Student: Which surface of the target does this nanobody cover? The target is an HTH arsR-type domain-containing protein: MWPMSFEIPDREEIDLSLVLHALSDPQRRGIVAELALSEEPRPCGSFAPEITKSTRTHHFRVLREAGLVEQWKEGTSKMSRLRRDDIDARFPGLLDSVLAAPVVI

The starting nanobody is: QVQLQESGGGLVQPGGSLRLSCAASGFTFSALSMYWVRQAPEKGLEWVSTISKDGGETYYKDSVKGRFTVSRDNAKNTLYLQMNSLKPEDAAQYYCARFEVDYTTGRYEMYRGQGTQVTVSS

Tutor: It covers one face of a helix, the loops and short helical turn that follow, and the target's hydrophobic C-terminal tail. All structures and outcomes here are computed, not measured, with each effect resting on how a prediction model rates the interface. Numbering runs sequentially along each chain, without an antibody scheme.

Student: With the starting design as the reference, what does G106M in the binder's CDR3 do?

Tutor: Predicted binding is greatly improved. Met106 keeps the glycine's backbone hydrogen bond to target Arg29 and adds packing against Pro26. Nearby, binder Val101 reaches target Gln27 and binder Tyr103 hydrogen-bonds to target Asp25, though some packing is lost elsewhere. Replacing a flexible glycine may steady the loop. This candidate becomes the reference.

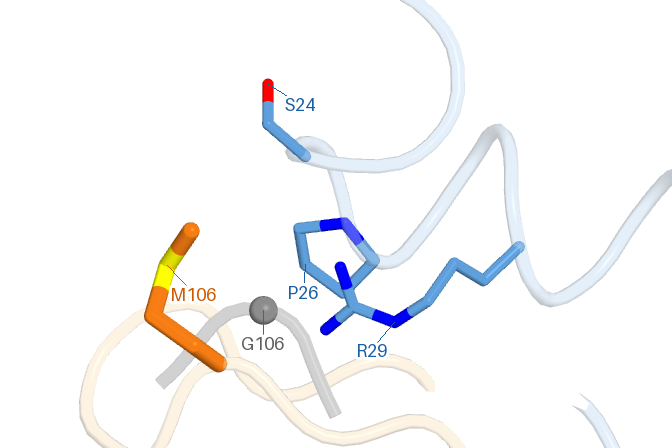
G106M beside target Ser24, Pro26 and Arg29, with the old binder laid onto the new pose, the old side chain gray, the new orange and target residues blue. In every panel, a dashed line is a polar contact in that particular model; only those that persist from model to model count as bonds in the text.

Student: What about L32S in CDR1, with E109I and M110I in CDR3?

Tutor: Together they improve predicted binding. Glu109 and Met110 only graze the target's tail, whereas Ile109 rests against its Val103 and Ile105, and Ile110 against Pro102 and Val104. Ile110 also pairs its backbone with target Val103 and Ile105. Isoleucine is hydrophobic and favors strands, which plausibly suits this nonpolar strand. Position 32 has no steady contact either way, but no mutation is tested alone. All three are carried forward.

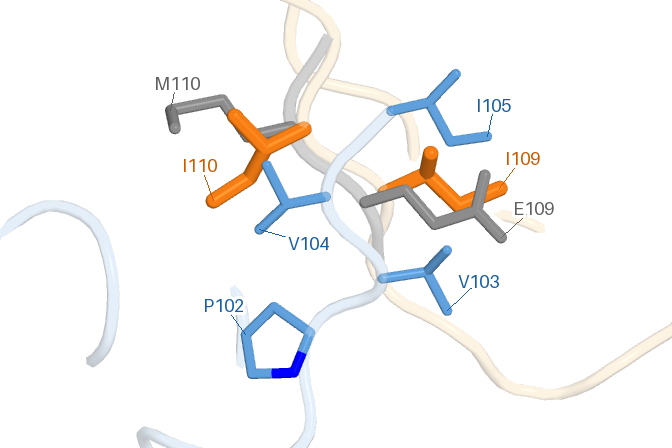
M110I and E109I with target Pro102, Val103, Val104 and Ile105.

Student: How does T50I in CDR2 fare alongside F99L in CDR3?

Tutor: Predicted binding is sharply reduced. In the reference, Thr50 hydrogen-bonds to the backbone of target Ser46 and touches Pro49, while Phe99 lies against target Glu34. Isoleucine lacks the hydroxyl and leucine the aromatic ring, so either loss could matter. The candidate cannot be placed reliably on the target, leaving its contacts unknown, and it is dropped.

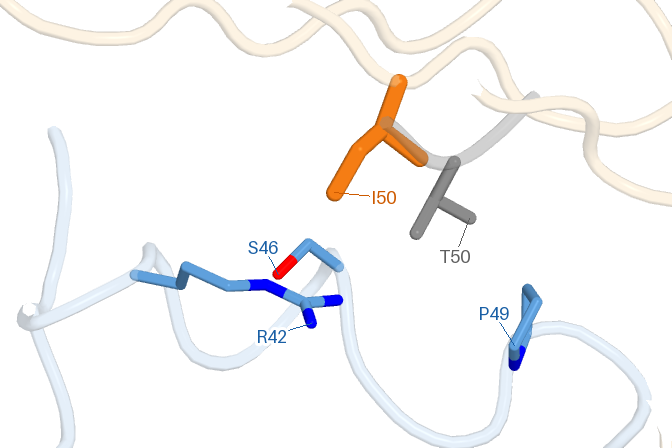
T50I with target Arg42, Ser46 and Pro49.

Student: And replacing two tyrosines, with Y59I in CDR2 and Y103M in CDR3?

Tutor: That pair greatly reduces predicted binding. Tyr59 covers target Pro43, Gly45 and Ser46, and Tyr103 sits against target Asp25 and Pro26, hydrogen-bonding to the aspartate. Aromatic rings often pack well on proline, and aliphatic replacements may fit less well. With no trustworthy pose for the candidate, that remains an inference. Both tyrosines stay.

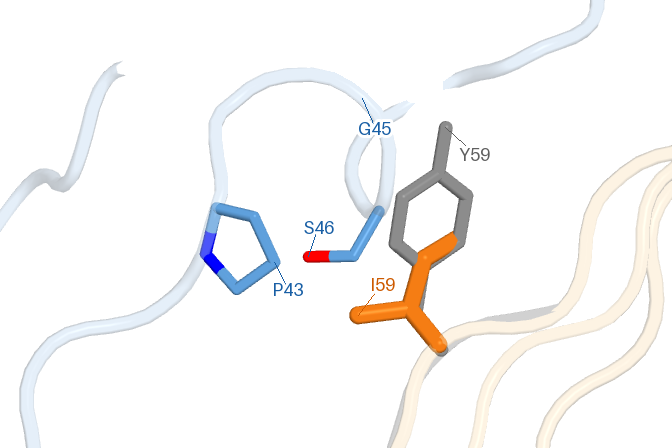
Y59I with target Pro43, Gly45 and Ser46, the variant laid onto the earlier design's pose.

Student: What happens with S33G in CDR1 and T105R in CDR3?

Tutor: Predicted binding is improved. Ser33 packs against target Pro49, which Gly33 only brushes. Binder Tyr35 now meets that proline and hydrogen-bonds to target Glu34, while binder Phe99 reaches target Leu37. Removing the serine side chain may let its neighbors settle closer. Position 105 has no steady contact before or after, though the arginine could still contribute. Both mutations enter the reference.

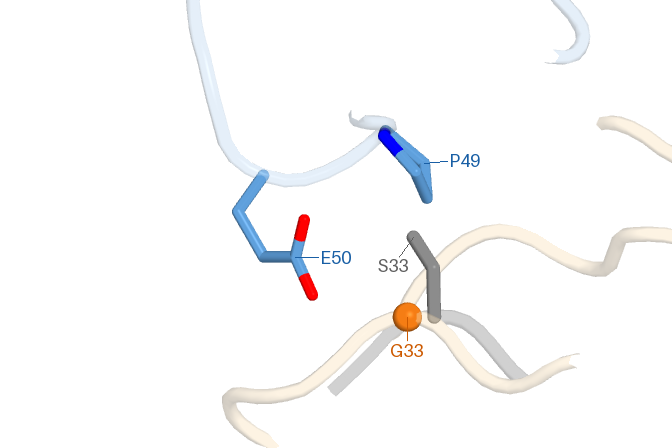
S33G with target Pro49 and Glu50.

Student: How about Y103N and Y108F, both in CDR3?

Tutor: They reduce predicted binding. Asn103 still touches target Pro26 and gains a hydrogen bond to Arg29, but loses Asp25. Phe108 keeps the tyrosine's contacts with target Gly30, Ala33, Pro102 and Val103. Farther away, the binder's framework residues Leu45 and Trp47 lose target Leu37, suggesting a shifted pose. The cost cannot be assigned to either mutation, and neither is kept.

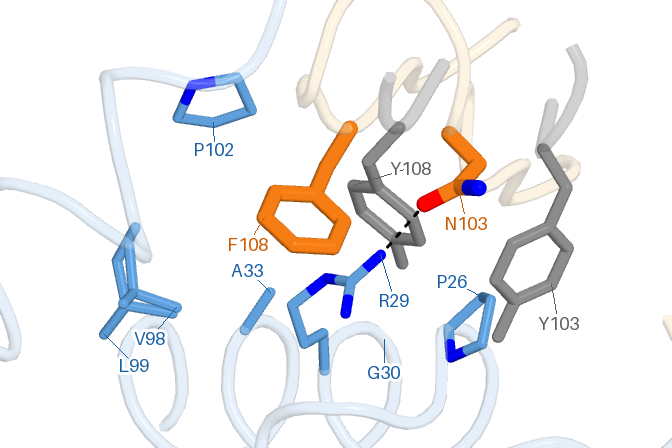
Y108F and Y103N with target Pro26, Arg29, Gly30, Ala33 and Pro102, the old binder laid onto the new pose.

Student: Does a negative charge in CDR3, from T104E, matter?

Tutor: Predicted binding is essentially unchanged. Neither threonine nor glutamate makes a lasting contact here, so the charge appears to have no partner. The reference keeps Thr104.

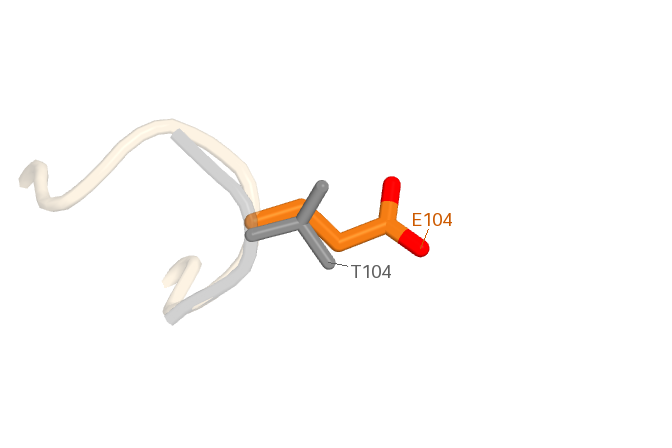
T104E, with no target residue close enough to draw.

Student: What does V101T in the same loop do?

Tutor: It leaves predicted binding about the same. Threonine has nearly valine's shape and preserves the packing against target Pro26 and Gln27, adding a hydrogen bond to Gln27. That bond may only repay the cost of taking a hydroxyl out of water. Val101 stays.

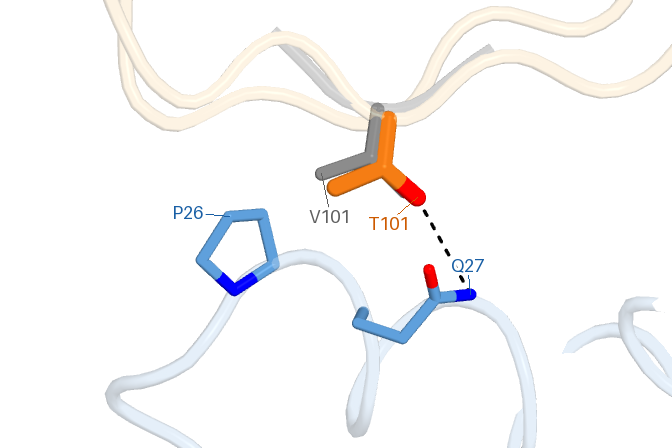
V101T with target Pro26 and Gln27.

Student: And S32R, back in CDR1?

Tutor: There is no clear change in predicted binding. Arg32 reaches target Glu50, where serine has no steady contact, and binder Tyr108 gains a hydrogen bond to target Glu34. Although arginine and glutamate carry opposite charges, the model shows packing without a salt bridge. The reference stands.

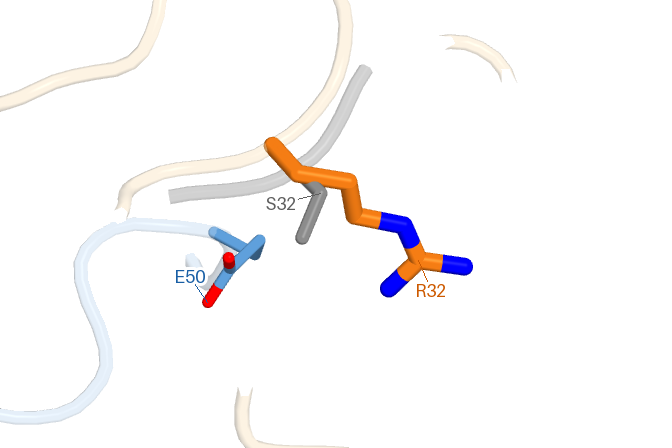
S32R with target Glu50.

Student: What comes of combining E57S in CDR2 with Y103F and R107G in CDR3?

Tutor: This candidate has reduced predicted binding. Phe103 retains target Pro26 but, lacking the hydroxyl, loses Asp25. Gly107 gives up the arginine's packing against target Val103 and only skims Pro26 and Arg29. Position 57 has no steady contact in either form. Lost contacts or a loop loosened by glycine could be responsible, and the candidate is set aside.

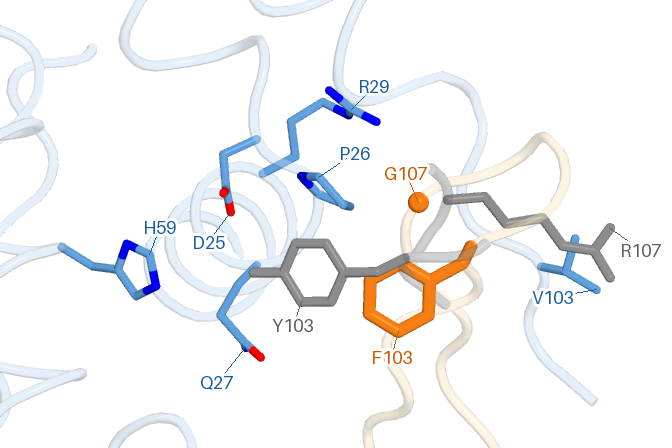
Y103F and R107G with target Asp25, Pro26, Gln27, Arg29, His59 and Val103.

Student: How does A31K in CDR1 compare with the reference?

Tutor: Predicted binding is about level. Like alanine, lysine hardly reaches target Glu50, so no salt bridge forms. Binder Ser32 picks up a hydrogen bond to that glutamate without evident benefit. Ala31 remains.

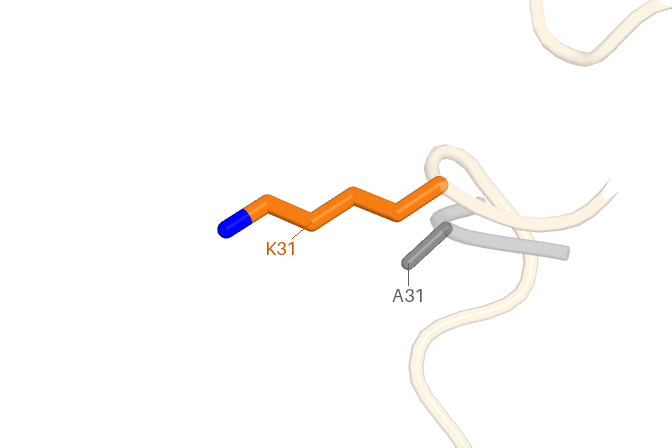
A31K, with no target residue near enough to be shown.

Student: What about Y111I, at the end of CDR3?

Tutor: Again, predicted binding is effectively unchanged. Both side chains lie against target Ile105, which suggests that this contact needs nonpolar surface but no ring. The mutation is not carried forward.

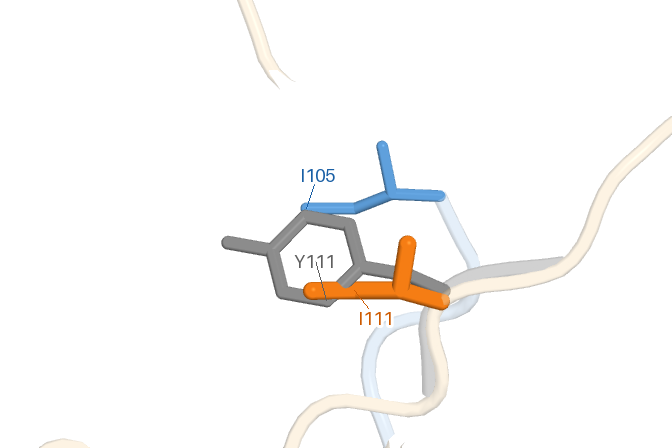
Y111I with target Ile105.

Student: Returning to position 101, what does V101Q do?

Tutor: It reduces predicted binding by a large margin. Valine's packing against target Pro26 and Gln27 gives way to glancing contacts with Pro26, Arg29 and Gly30. Binder Leu45 and Trp47 also lose target Leu37. Since threonine is tolerated, this site probably suits a short, branched side chain, and the longer glutamine may displace the binder. Val101 is retained.

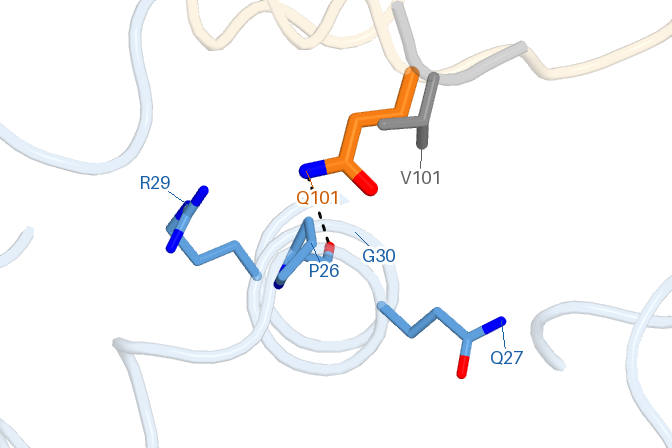
V101Q with target Pro26, Gln27, Arg29 and Gly30, the old binder laid onto the new pose.

Student: And G33R in CDR1 together with T50H in CDR2?

Tutor: Predicted binding is strongly reduced. Arg33 makes contacts that glycine cannot: a salt bridge with target Glu34, a hydrogen bond to the Ser46 backbone, and packing against Phe47 and Pro49. But His50 loses threonine's hold on target Ser46 and Pro49, binder Tyr35 loses target Ala48 and Pro49, and binder Trp47 loses target Ser46. The larger residues seem to crowd out an existing network, though their effects cannot be separated. Neither is kept.

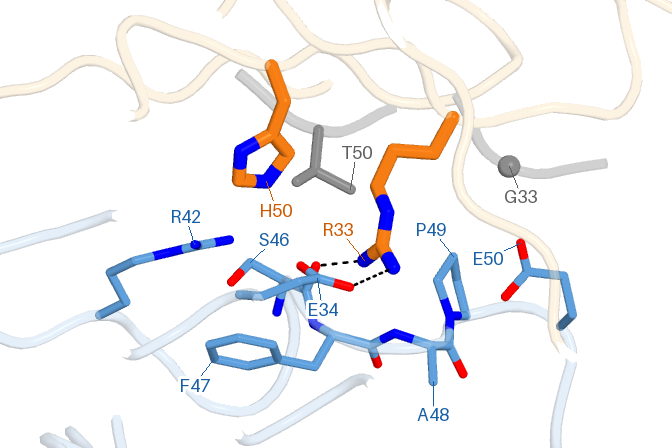
G33R and T50H with target Glu34, Arg42, Ser46, Phe47, Ala48, Pro49 and Glu50.

Student: How does the candidate with A31S in CDR1 and M106Q and R107L in CDR3 fare?

Tutor: Its predicted binding is much the same. Gln106 preserves methionine's packing against target Pro26 and the backbone bond to Arg29. Leu107 touches target Val103 as arginine does, and Ser31, like alanine, only grazes target Glu50. Similar contacts probably explain the tolerance, and the reference holds.

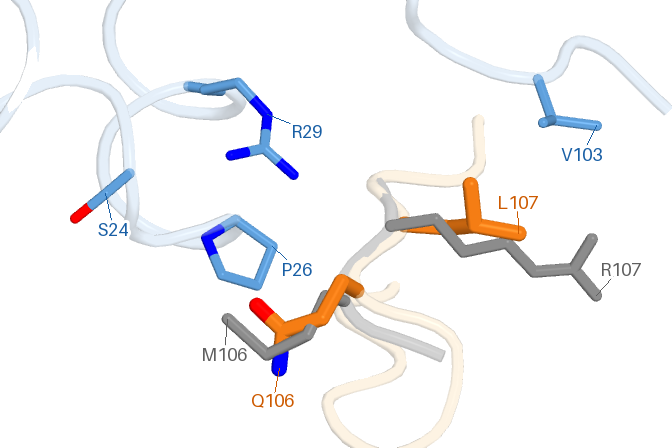
M106Q and R107L with target Ser24, Pro26, Arg29 and Val103.

Student: What does M106S do on its own?

Tutor: It leaves predicted binding roughly unchanged. Serine loses the packing against target Pro26, but keeps the backbone bond to Arg29 and adds another hydrogen bond to it. Binder Tyr103 loses target Asp25, so that contact appears dispensable here. With methionine, glutamine and serine all comparable, the earlier gain may come mainly from replacing glycine. Met106 stays.

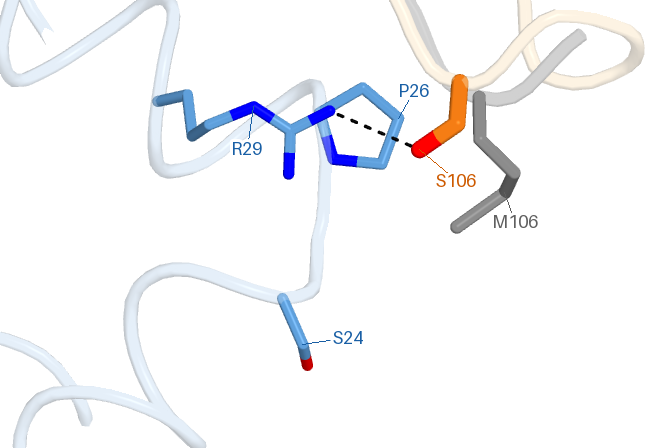
M106S with target Ser24, Pro26 and Arg29.

Student: Which design comes out best overall?

Tutor: The one carrying L32S, S33G, T105R, G106M, E109I and M110I. Its predicted binding is greatly improved over the start, and its interface is modelled with confidence. Its sequence is: QVQLQESGGGLVQPGGSLRLSCAASGFTFSASGMYWVRQAPEKGLEWVSTISKDGGETYYKDSVKGRFTVSRDNAKNTLYLQMNSLKPEDAAQYYCARFEVDYTRMRYIIYRGQGTQVTVSS

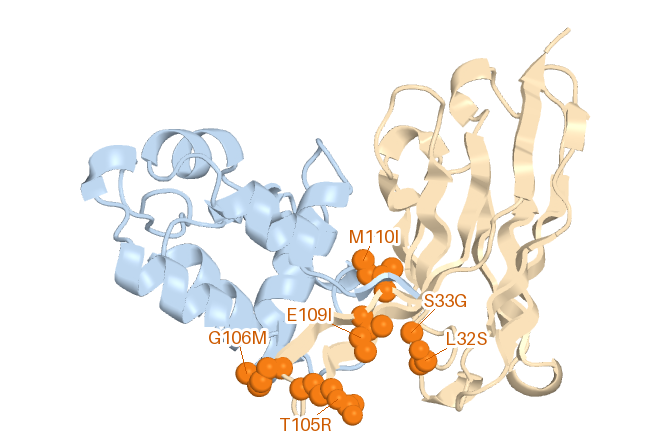
The whole final complex, target pale blue and binder pale orange, with side chains that differ from the start as orange spheres.

Student: So what does this target want from a binder?

Tutor: The predictions favor a CDR3 that grips both the helix and the tail. Near target Pro26, that means a compact valine or threonine at binder position 101, tyrosine at 103, and methionine, glutamine or serine instead of glycine at 106. Binder Tyr108 bridges helix and tail, and the isoleucines at 109 and 110, favored as part of a group, run along target Pro102 to Ile105 with backbone pairing. Position 111 accepts tyrosine or isoleucine.

Across target Glu34 to Pro49, they favor keeping binder Gly33 and Thr50 small amid the aromatic Tyr35, Trp47, Tyr59 and Phe99, although that evidence comes from combined mutations and modelled contacts. They disfavor glutamine at 101, bulk at 33 and 50 together, and the combinations that replace Thr50 or Tyr103. Adding charge at the binder's peripheral positions 31, 32 or 104 brings no predicted gain.